Designing a nanobody against a halobacterial output domain

An arginine sits just where a loop of the target runs into a beta strand, offering a binder both a positive charge and a stretch of backbone to pair with. The target is a halobacterial output domain-containing protein from Halorubraceae, possibly just one domain of it. All structures and binding effects described here come from computer prediction, not from experiment.

Target sequence: MSVTATGHAESPSQAVVEAVAEREGVDPTDLTVPLYDAVDPEALDAVVQEALKYDDPSFRIEFRYYGYTISVSADGSVEVSETA

Starting nanobody: QVQLQESGGGLVQAGGSLRLSCAASGRTDSLNVMGWFRQAPGKEREFVTAIFWAGNLTNYADSVKGRFTISRDNAKNTAYLQMNSLKPEDTAVYYCAGDVGLRLSIGDEYDYWGQGTQVTVSS

Predicted starting complex, target first:
């Protein structure tokens, strides 16, 4: 099952943390693995901000975080999935 | 339009280190992402790491975090994979991949691929 979060207006990195917390059923501050263990949050935010200027439909950043596969899309939306 | 050539593979003892290089030629100003995949015998090709050109956004497979480091040299149009603390399970053909879009993917959807370089880690 995957979860799509619409928090890109605040920041993509925050949206990732919030989407994973929702999937875990916990508050974001209760996550035991910080996002920076997987990716640099400032670098992630900068790349997505640049991509939004072009609205490139091929844009996608995928990485593993908290046991999930995280996908950040061109519109800043975040998908969380439990790929095997 | 873009050609990728890996080098630096070889035989190394467990616990050792090896550095792979991926030289890009042709229309390299269009590459935004470079990465490394690997394929062990009888297994599917798997993501190892990738780096986004416009920032230092890097991404590592869980199995290599803390041991492998991706870097690039823009002047040489070359990406490097520094592999430390090698284990026999790291034995595989390592492929360089490149993408011209703004896409840093863990899937094998990259635009360009090298021919691969063999890394063998002996116990």
């Amino acid at each position: 099952m995957s979860v799509t979060a619409t928090g890109h207006a605040e920041s993509p990195s925050q949206a990732v943390v919030e989407a994973v917390a929702e999937r875990e059923g916990v508050d974001p501050t209760d996550l035991t693995v910080p996002l920076y263990d997987a990716v640099d949050p400032e670098a992630l935010d900068a790349v997505v901000q640049e991509a939004l200027k072009y609205d490139d439909p091929s844009f996608r950043i995928e990485f593993r975080y908290y046991g999930y596969t995280i996908s950040v899309s061109a519109d800043g939306s975040v998908e969380v999935s439990e790929t095997a | 339009q873009v050609q990728l050539q890996e080098s630096g593979g070889g035989l190394v003892q467990a616990g050792g280190s090896l550095r792979l290089s991926c030289a890009a030629s042709g229309r390299t100003d269009s590459l935004n992402v470079m990465g490394w995949f690997r394929q062990a015998p009888g297994k599917e090709r798997e993501f190892v790491t990738a780096i986004f050109w416009a920032g230092n956004l890097t991404n590592y497979a869980d199995s290599v975090k803390g041991r492998f480091t991706i870097s690039r040299d823009n002047a040489k149009n070359t990406a490097y994979l520094q592999m430390n603390s090698l284990k026999p399970e790291d034995t595989a053909v390592y492929y360089c991949a490149g993408d011209v879009g703004l896409r840093l993917s863990i899937g094998d959807e990259y635009d360009y691929w090298g021919q691969g370089t063999q890394v063998t880690v002996s116990s």

Residues are numbered sequentially along each chain, not by an antibody scheme. That arginine is the target's R60. The binder's CDR3 runs alongside it, with L104 making backbone hydrogen bonds to target R60 and E62, and E109 forming a salt bridge with R60. From CDR2, F52 and L57 cover a hydrophobic patch around target V47. Every swap is in the binder, and each mutant is compared with the parent sequence, the best design so far.

What does I106Y do in CDR3? Prediction: it destabilizes the complex. Binder I106 lies against target E62 and hydrogen bonds to it through its backbone. With tyrosine, the model finds no reliable way to dock the nanobody, perhaps because the ring is too bulky here.

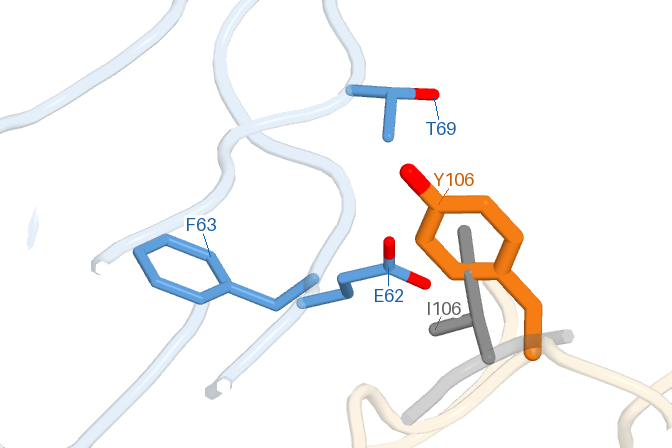
I106Y overlaid on the parent's pose near target E62, F63 and T69, with the old side chain gray, the new one orange and target residues blue. The close-ups each come from a single predicted structure, whose polar contacts are dashed; the description keeps to bonds found in a majority of the models.

How does I106F fare? Prediction: a loss. The docking is again uncertain. Since phenylalanine lacks tyrosine's hydroxyl, the rigid ring they share is the likelier problem.

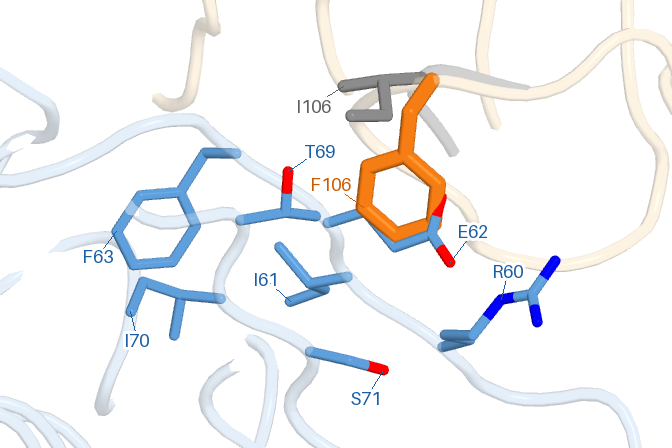
I106F overlaid on the parent's pose, beside target R60 through F63.

What about F52I+G101H, in CDR2 and CDR3? Prediction: the pair boosts binding and becomes the parent sequence. The contacts do not show why. I52 only grazes target V47 and I61, whereas phenylalanine rested on V47. H101 brushes target S58 just as glycine did, and binder L102 loses a backbone hydrogen bond with target R60.

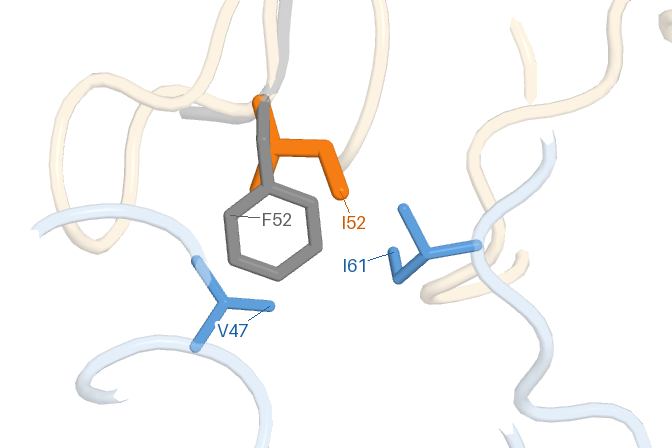
F52I with target V47 and I61.

What happens when I52F restores the ring? Prediction: little change, so the parent stays. F52 sits more fully on target V47 and I61, and the binder's framework D62 gains a salt bridge with target R64, yet with no net benefit. This points to H101 as the source of the previous gain.

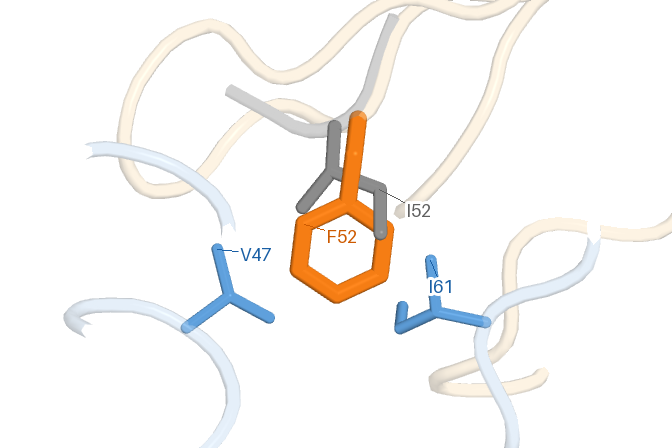
I52F with target V47 and I61.

What follows from L57P+L104Y+G107S? Prediction: the mutant is far less likely to bind, and has no dependable pose. Binder L57 covers target V39, A43, L44, V47 and I61, L104 pairs with the target's backbone, and G107 skims E62. Proline could disrupt the hydrophobic contact and tyrosine could crowd the strand, but the three swaps cannot be separated.

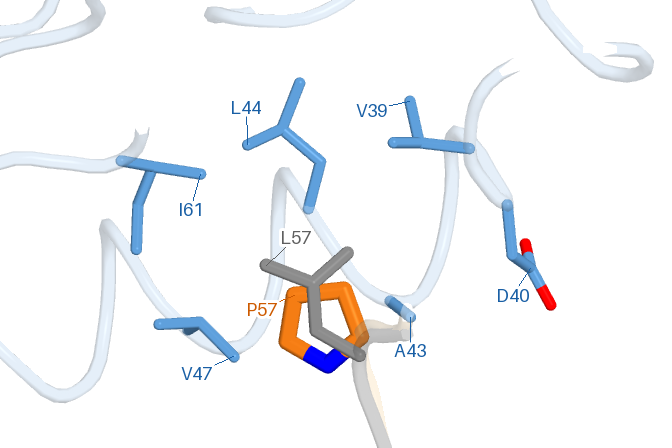
L57P overlaid on the parent's pose, among target V39, A43, L44, V47 and I61.

Where does L104W lead? Prediction: diminished binding. The leucine rests on target I61 while its backbone bonds to R60 and E62. Tryptophan leaves the pose unresolved, possibly because a large ring keeps the two backbones apart.

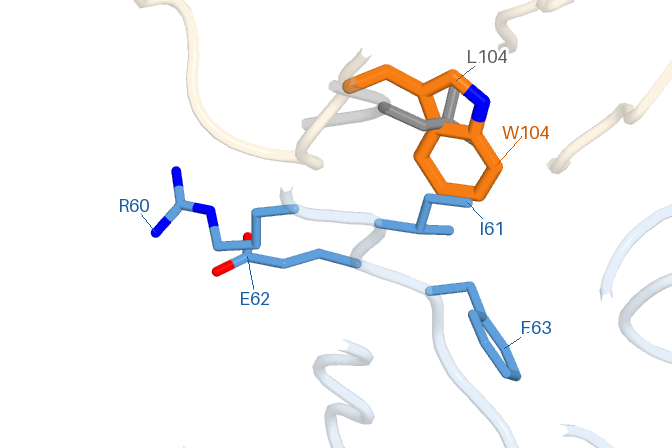
L104W beside target R60, I61, E62 and F63.

How does the complex respond to H101D+G107M? Prediction: it is strongly destabilized. Binder H101 and G107 make only glancing contact with target S58 and E62, yet no convincing pose survives their replacement. Aspartate may be repelled by target D56, or the loop may need glycine's flexibility.

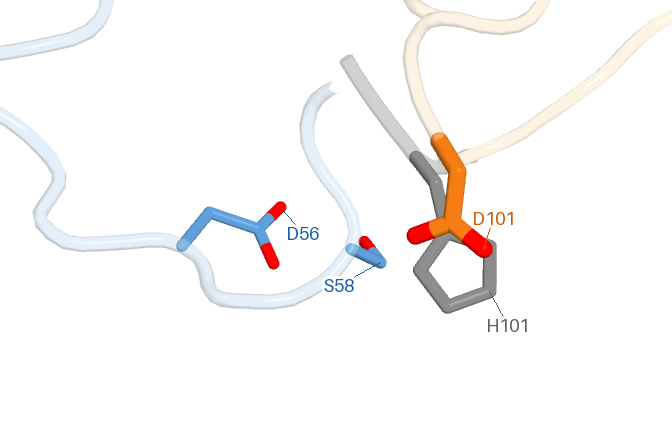
H101D overlaid on the parent's pose, near target D56 and S58.

What does G55M do in CDR2? Prediction: a gain, and the swap is carried forward. Glycine hardly reaches target A43 and V47, while methionine lies across A46, V47 and E50 on the helix. Its flexible, nonpolar chain probably covers surface that was left bare. Binder D62 also picks up the salt bridge with target R64.

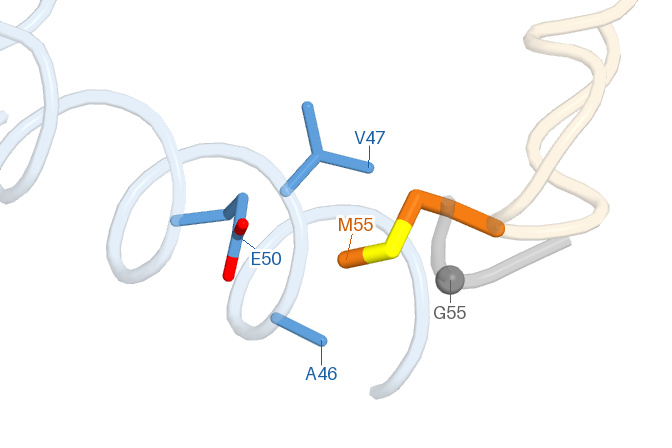
G55M with target A46, V47 and E50.

What is the effect of I52F+L102N? Prediction: binding is about level, and the parent is unchanged. F52 adds target I61 to its contact with V47. Meanwhile, binder position 102 gives up target E50 and A51 and keeps only F59, so the two effects may cancel.

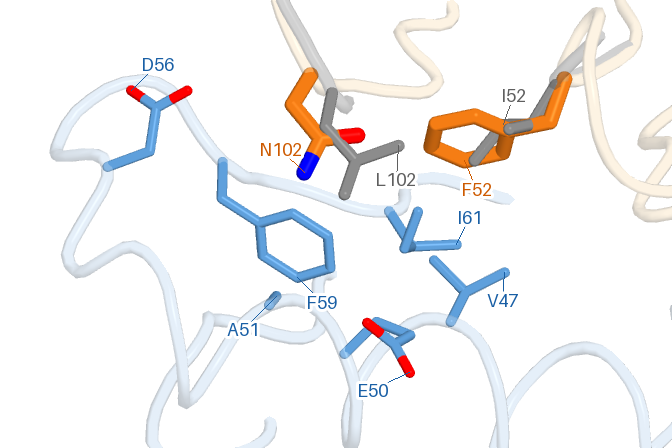
I52F+L102N with target V47, E50, A51, F59 and I61.

And R103Q+I106L, both in CDR3? Prediction: no appreciable difference, so neither is kept. L106 reaches beyond target E62 to F63 and R64, but Q103 makes only light contact where arginine lay against F59 and R60. The binder also loses S105's hydrogen bond to E62 and E109's salt bridge with R60, which may offset the wider reach.

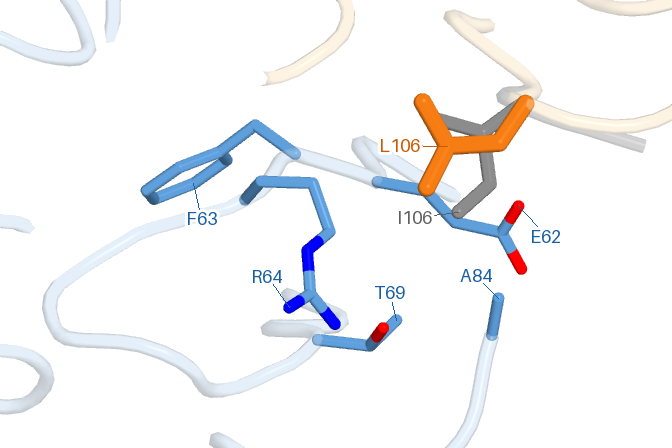
I106L with target E62, F63 and R64.

What does L102N do by itself? Prediction: binding is sharply diminished. Without leucine against target E50, A51 and F59, the model cannot place the nanobody with confidence. The same swap was tolerated alongside I52F, suggesting that the ring at 52 makes up for lost hydrophobic contact.

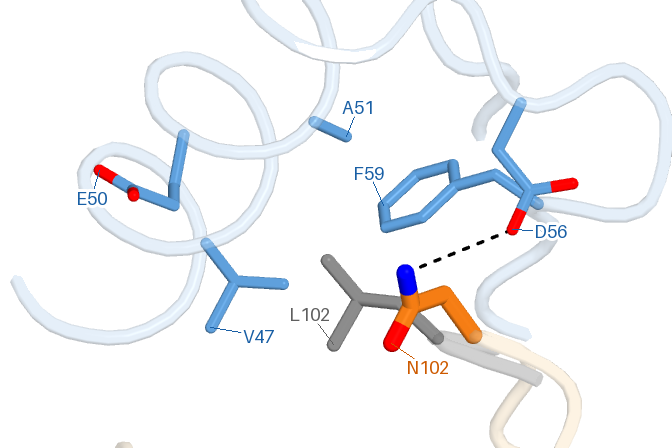
L102N with target V47, E50, A51, D56 and F59.

How about R103V+G107K? Prediction: a large loss, with no trustworthy pose. Valine is much shorter than the arginine that lies along target F59 and R60, and lysine replaces the glycine near E62. Either could be responsible, though every mutant that replaces G107 has fared badly.

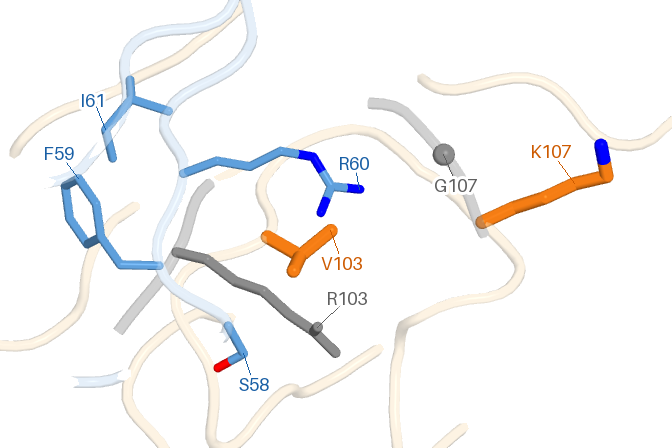
R103V+G107K overlaid on the parent's pose, near target S58, F59, R60 and I61.

What comes of I52F+L102N+I106M? Prediction: the trio stabilizes the complex and becomes the parent sequence. F52 contacts target V47, F59 and I61, and N102 keeps only F59. M106 retains the backbone bond to target E62 and extends over F63 and R64, although binder S105 loses its hydrogen bond and H101 its contact with S58. Because I52F+L102N was neutral, methionine appears to make the difference, plausibly by bending along the strand as a ring cannot.

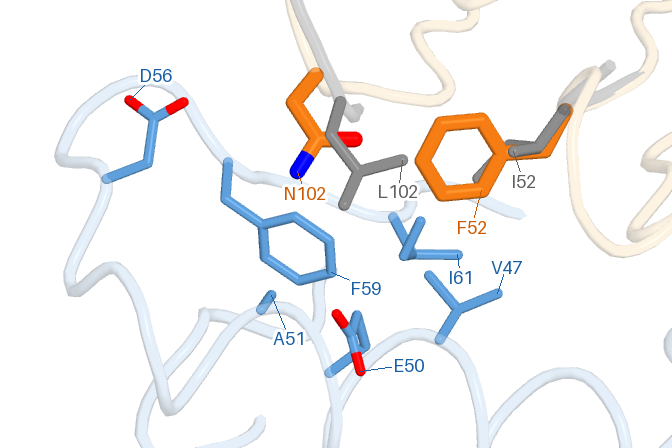
I52F+L102N with target V47, F59 and I61.

What does T58A do in CDR2? Prediction: by the model, binding becomes much less likely. Threonine and alanine both just brush target A38 and V39, so the contacts offer no explanation. Threonine may help hold the shape of CDR2.

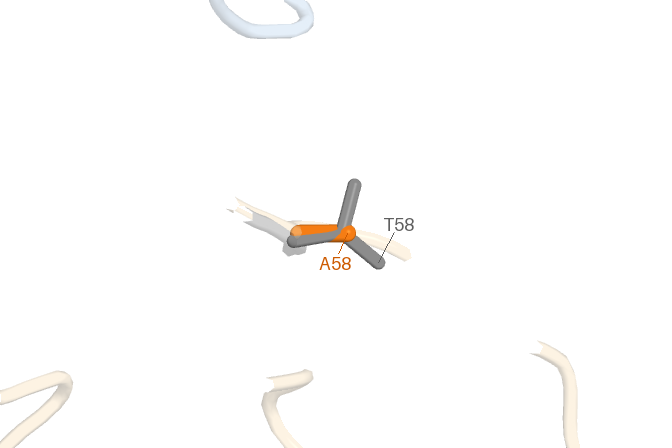
T58A, with no target residue near enough to be drawn.

What happens with M55G+M106S? Prediction: the complex is greatly destabilized. One methionine covers target A46 and V47, the other E62, F63 and R64. Removing both strips packing from helix and strand together, and the docking becomes unreliable.

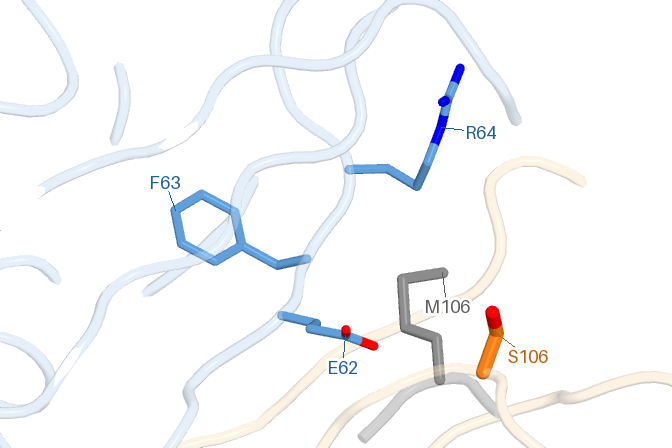
M106S overlaid on the parent's pose, near target E62, F63 and R64.

And M106S alone? Prediction: again a large loss. Even with binder M55 present, no clear pose emerges. Serine could offer the same backbone bond to target E62, so the missing nonpolar side chain is the probable cause.

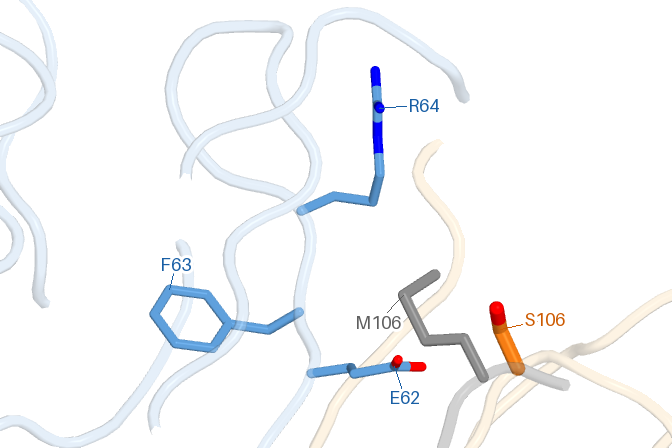
M106S as a single swap, overlaid on the parent's pose by target E62, F63 and R64.

What is the effect of V33A in CDR1? Prediction: the mutant is more likely to bind, and is the new parent. Neither residue touches the target consistently, so any benefit is presumably indirect, perhaps through how the binder's loops settle.

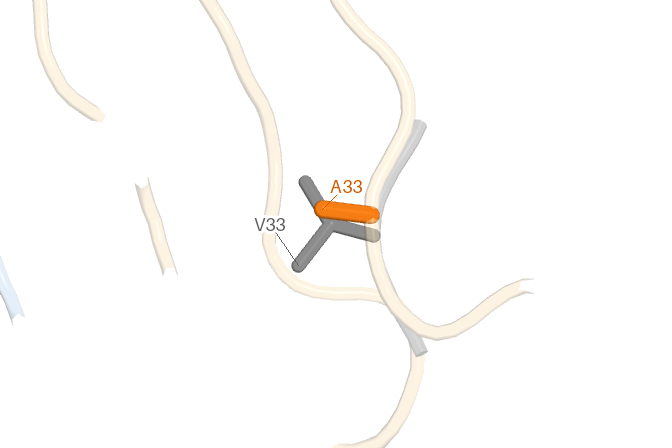
V33A, with no target residue within drawing range.

How does N56G+N102A turn out? Prediction: a gain, and both swaps are kept. Binder position 56 has no lasting target contact either way. A102 trades target F59 for Y54 and D56, with a backbone hydrogen bond to D56. Binder F52 now meets Y54, H101 rests on D56, and S105 hydrogen bonds to R60. A small side chain may let the loop fit closer, although neither swap is tested alone.

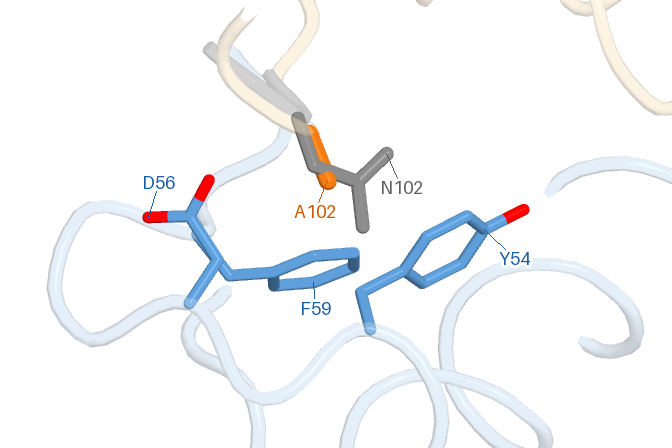
N102A with target Y54, D56 and F59.

What about A102G+S105L? Prediction: binding is greatly diminished. G102 loses target Y54 and D56 and only skims F59 and R60, while L105 packs against R60 and E62 in place of serine's hydrogen bond. Binder F52 shifts from Y54 to I61, and H101 from D56 to S58. These replacement contacts seem a poor trade, whichever swap drives the shift.

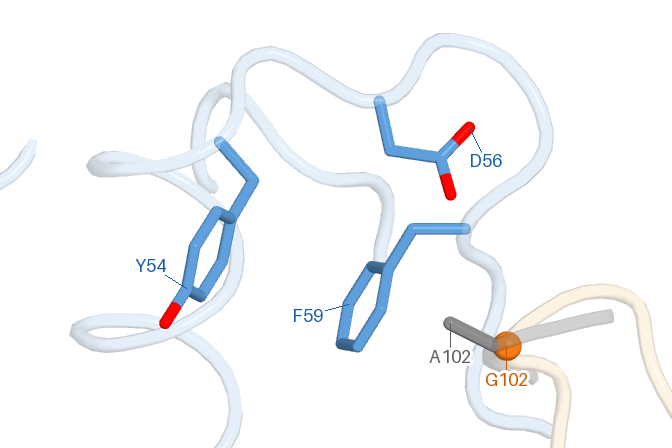
A102G with target Y54, D56 and F59.

The best design overall is therefore the parent carrying V33A+G55M+N56G+G101H+L102A+I106M. It is predicted to bind far better than the start, with a confidently modelled interface.

Final nanobody: QVQLQESGGGLVQAGGSLRLSCAASGRTDSLNAMGWFRQAPGKEREFVTAIFWAMGLTNYADSVKGRFTISRDNAKNTAYLQMNSLKPEDTAVYYCAGDVHARLSMGDEYDYWGQGTQVTVSS

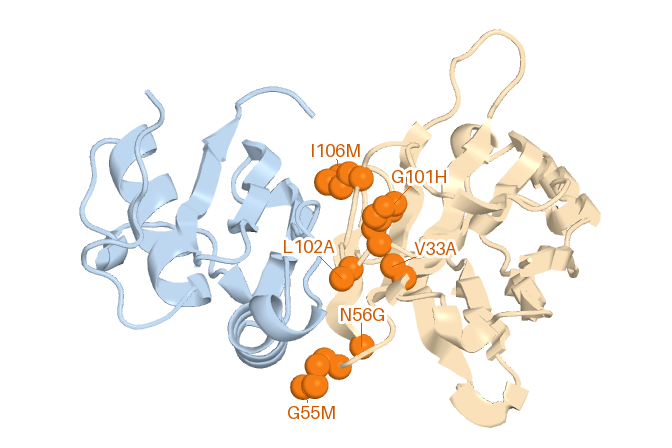
The final complex, with the target pale blue, the binder pale orange and side chains that differ from the start as orange spheres.

For this target, the predictions favor hydrophobic cover on the helix and backbone pairing along the strand. Binder F52, M55 and L57 surround target V47, while L104 pairs with target R60 and E62. Position 106 prefers a nonpolar, nonaromatic side chain, with methionine the best seen. Near target Y54 and D56, the favored arrangement has histidine at 101 and alanine at 102. Polar partners complete the interface: binder S105 and E109 for target R60, N59 for the backbone of E62, and D62 for R64.

The predictions disfavor aromatic rings at binder positions 104 and 106, serine at 106, alanine at 58, and asparagine at 102 without F52. Replacing L57, G107 or S105 also looks risky, though each was changed only alongside other swaps.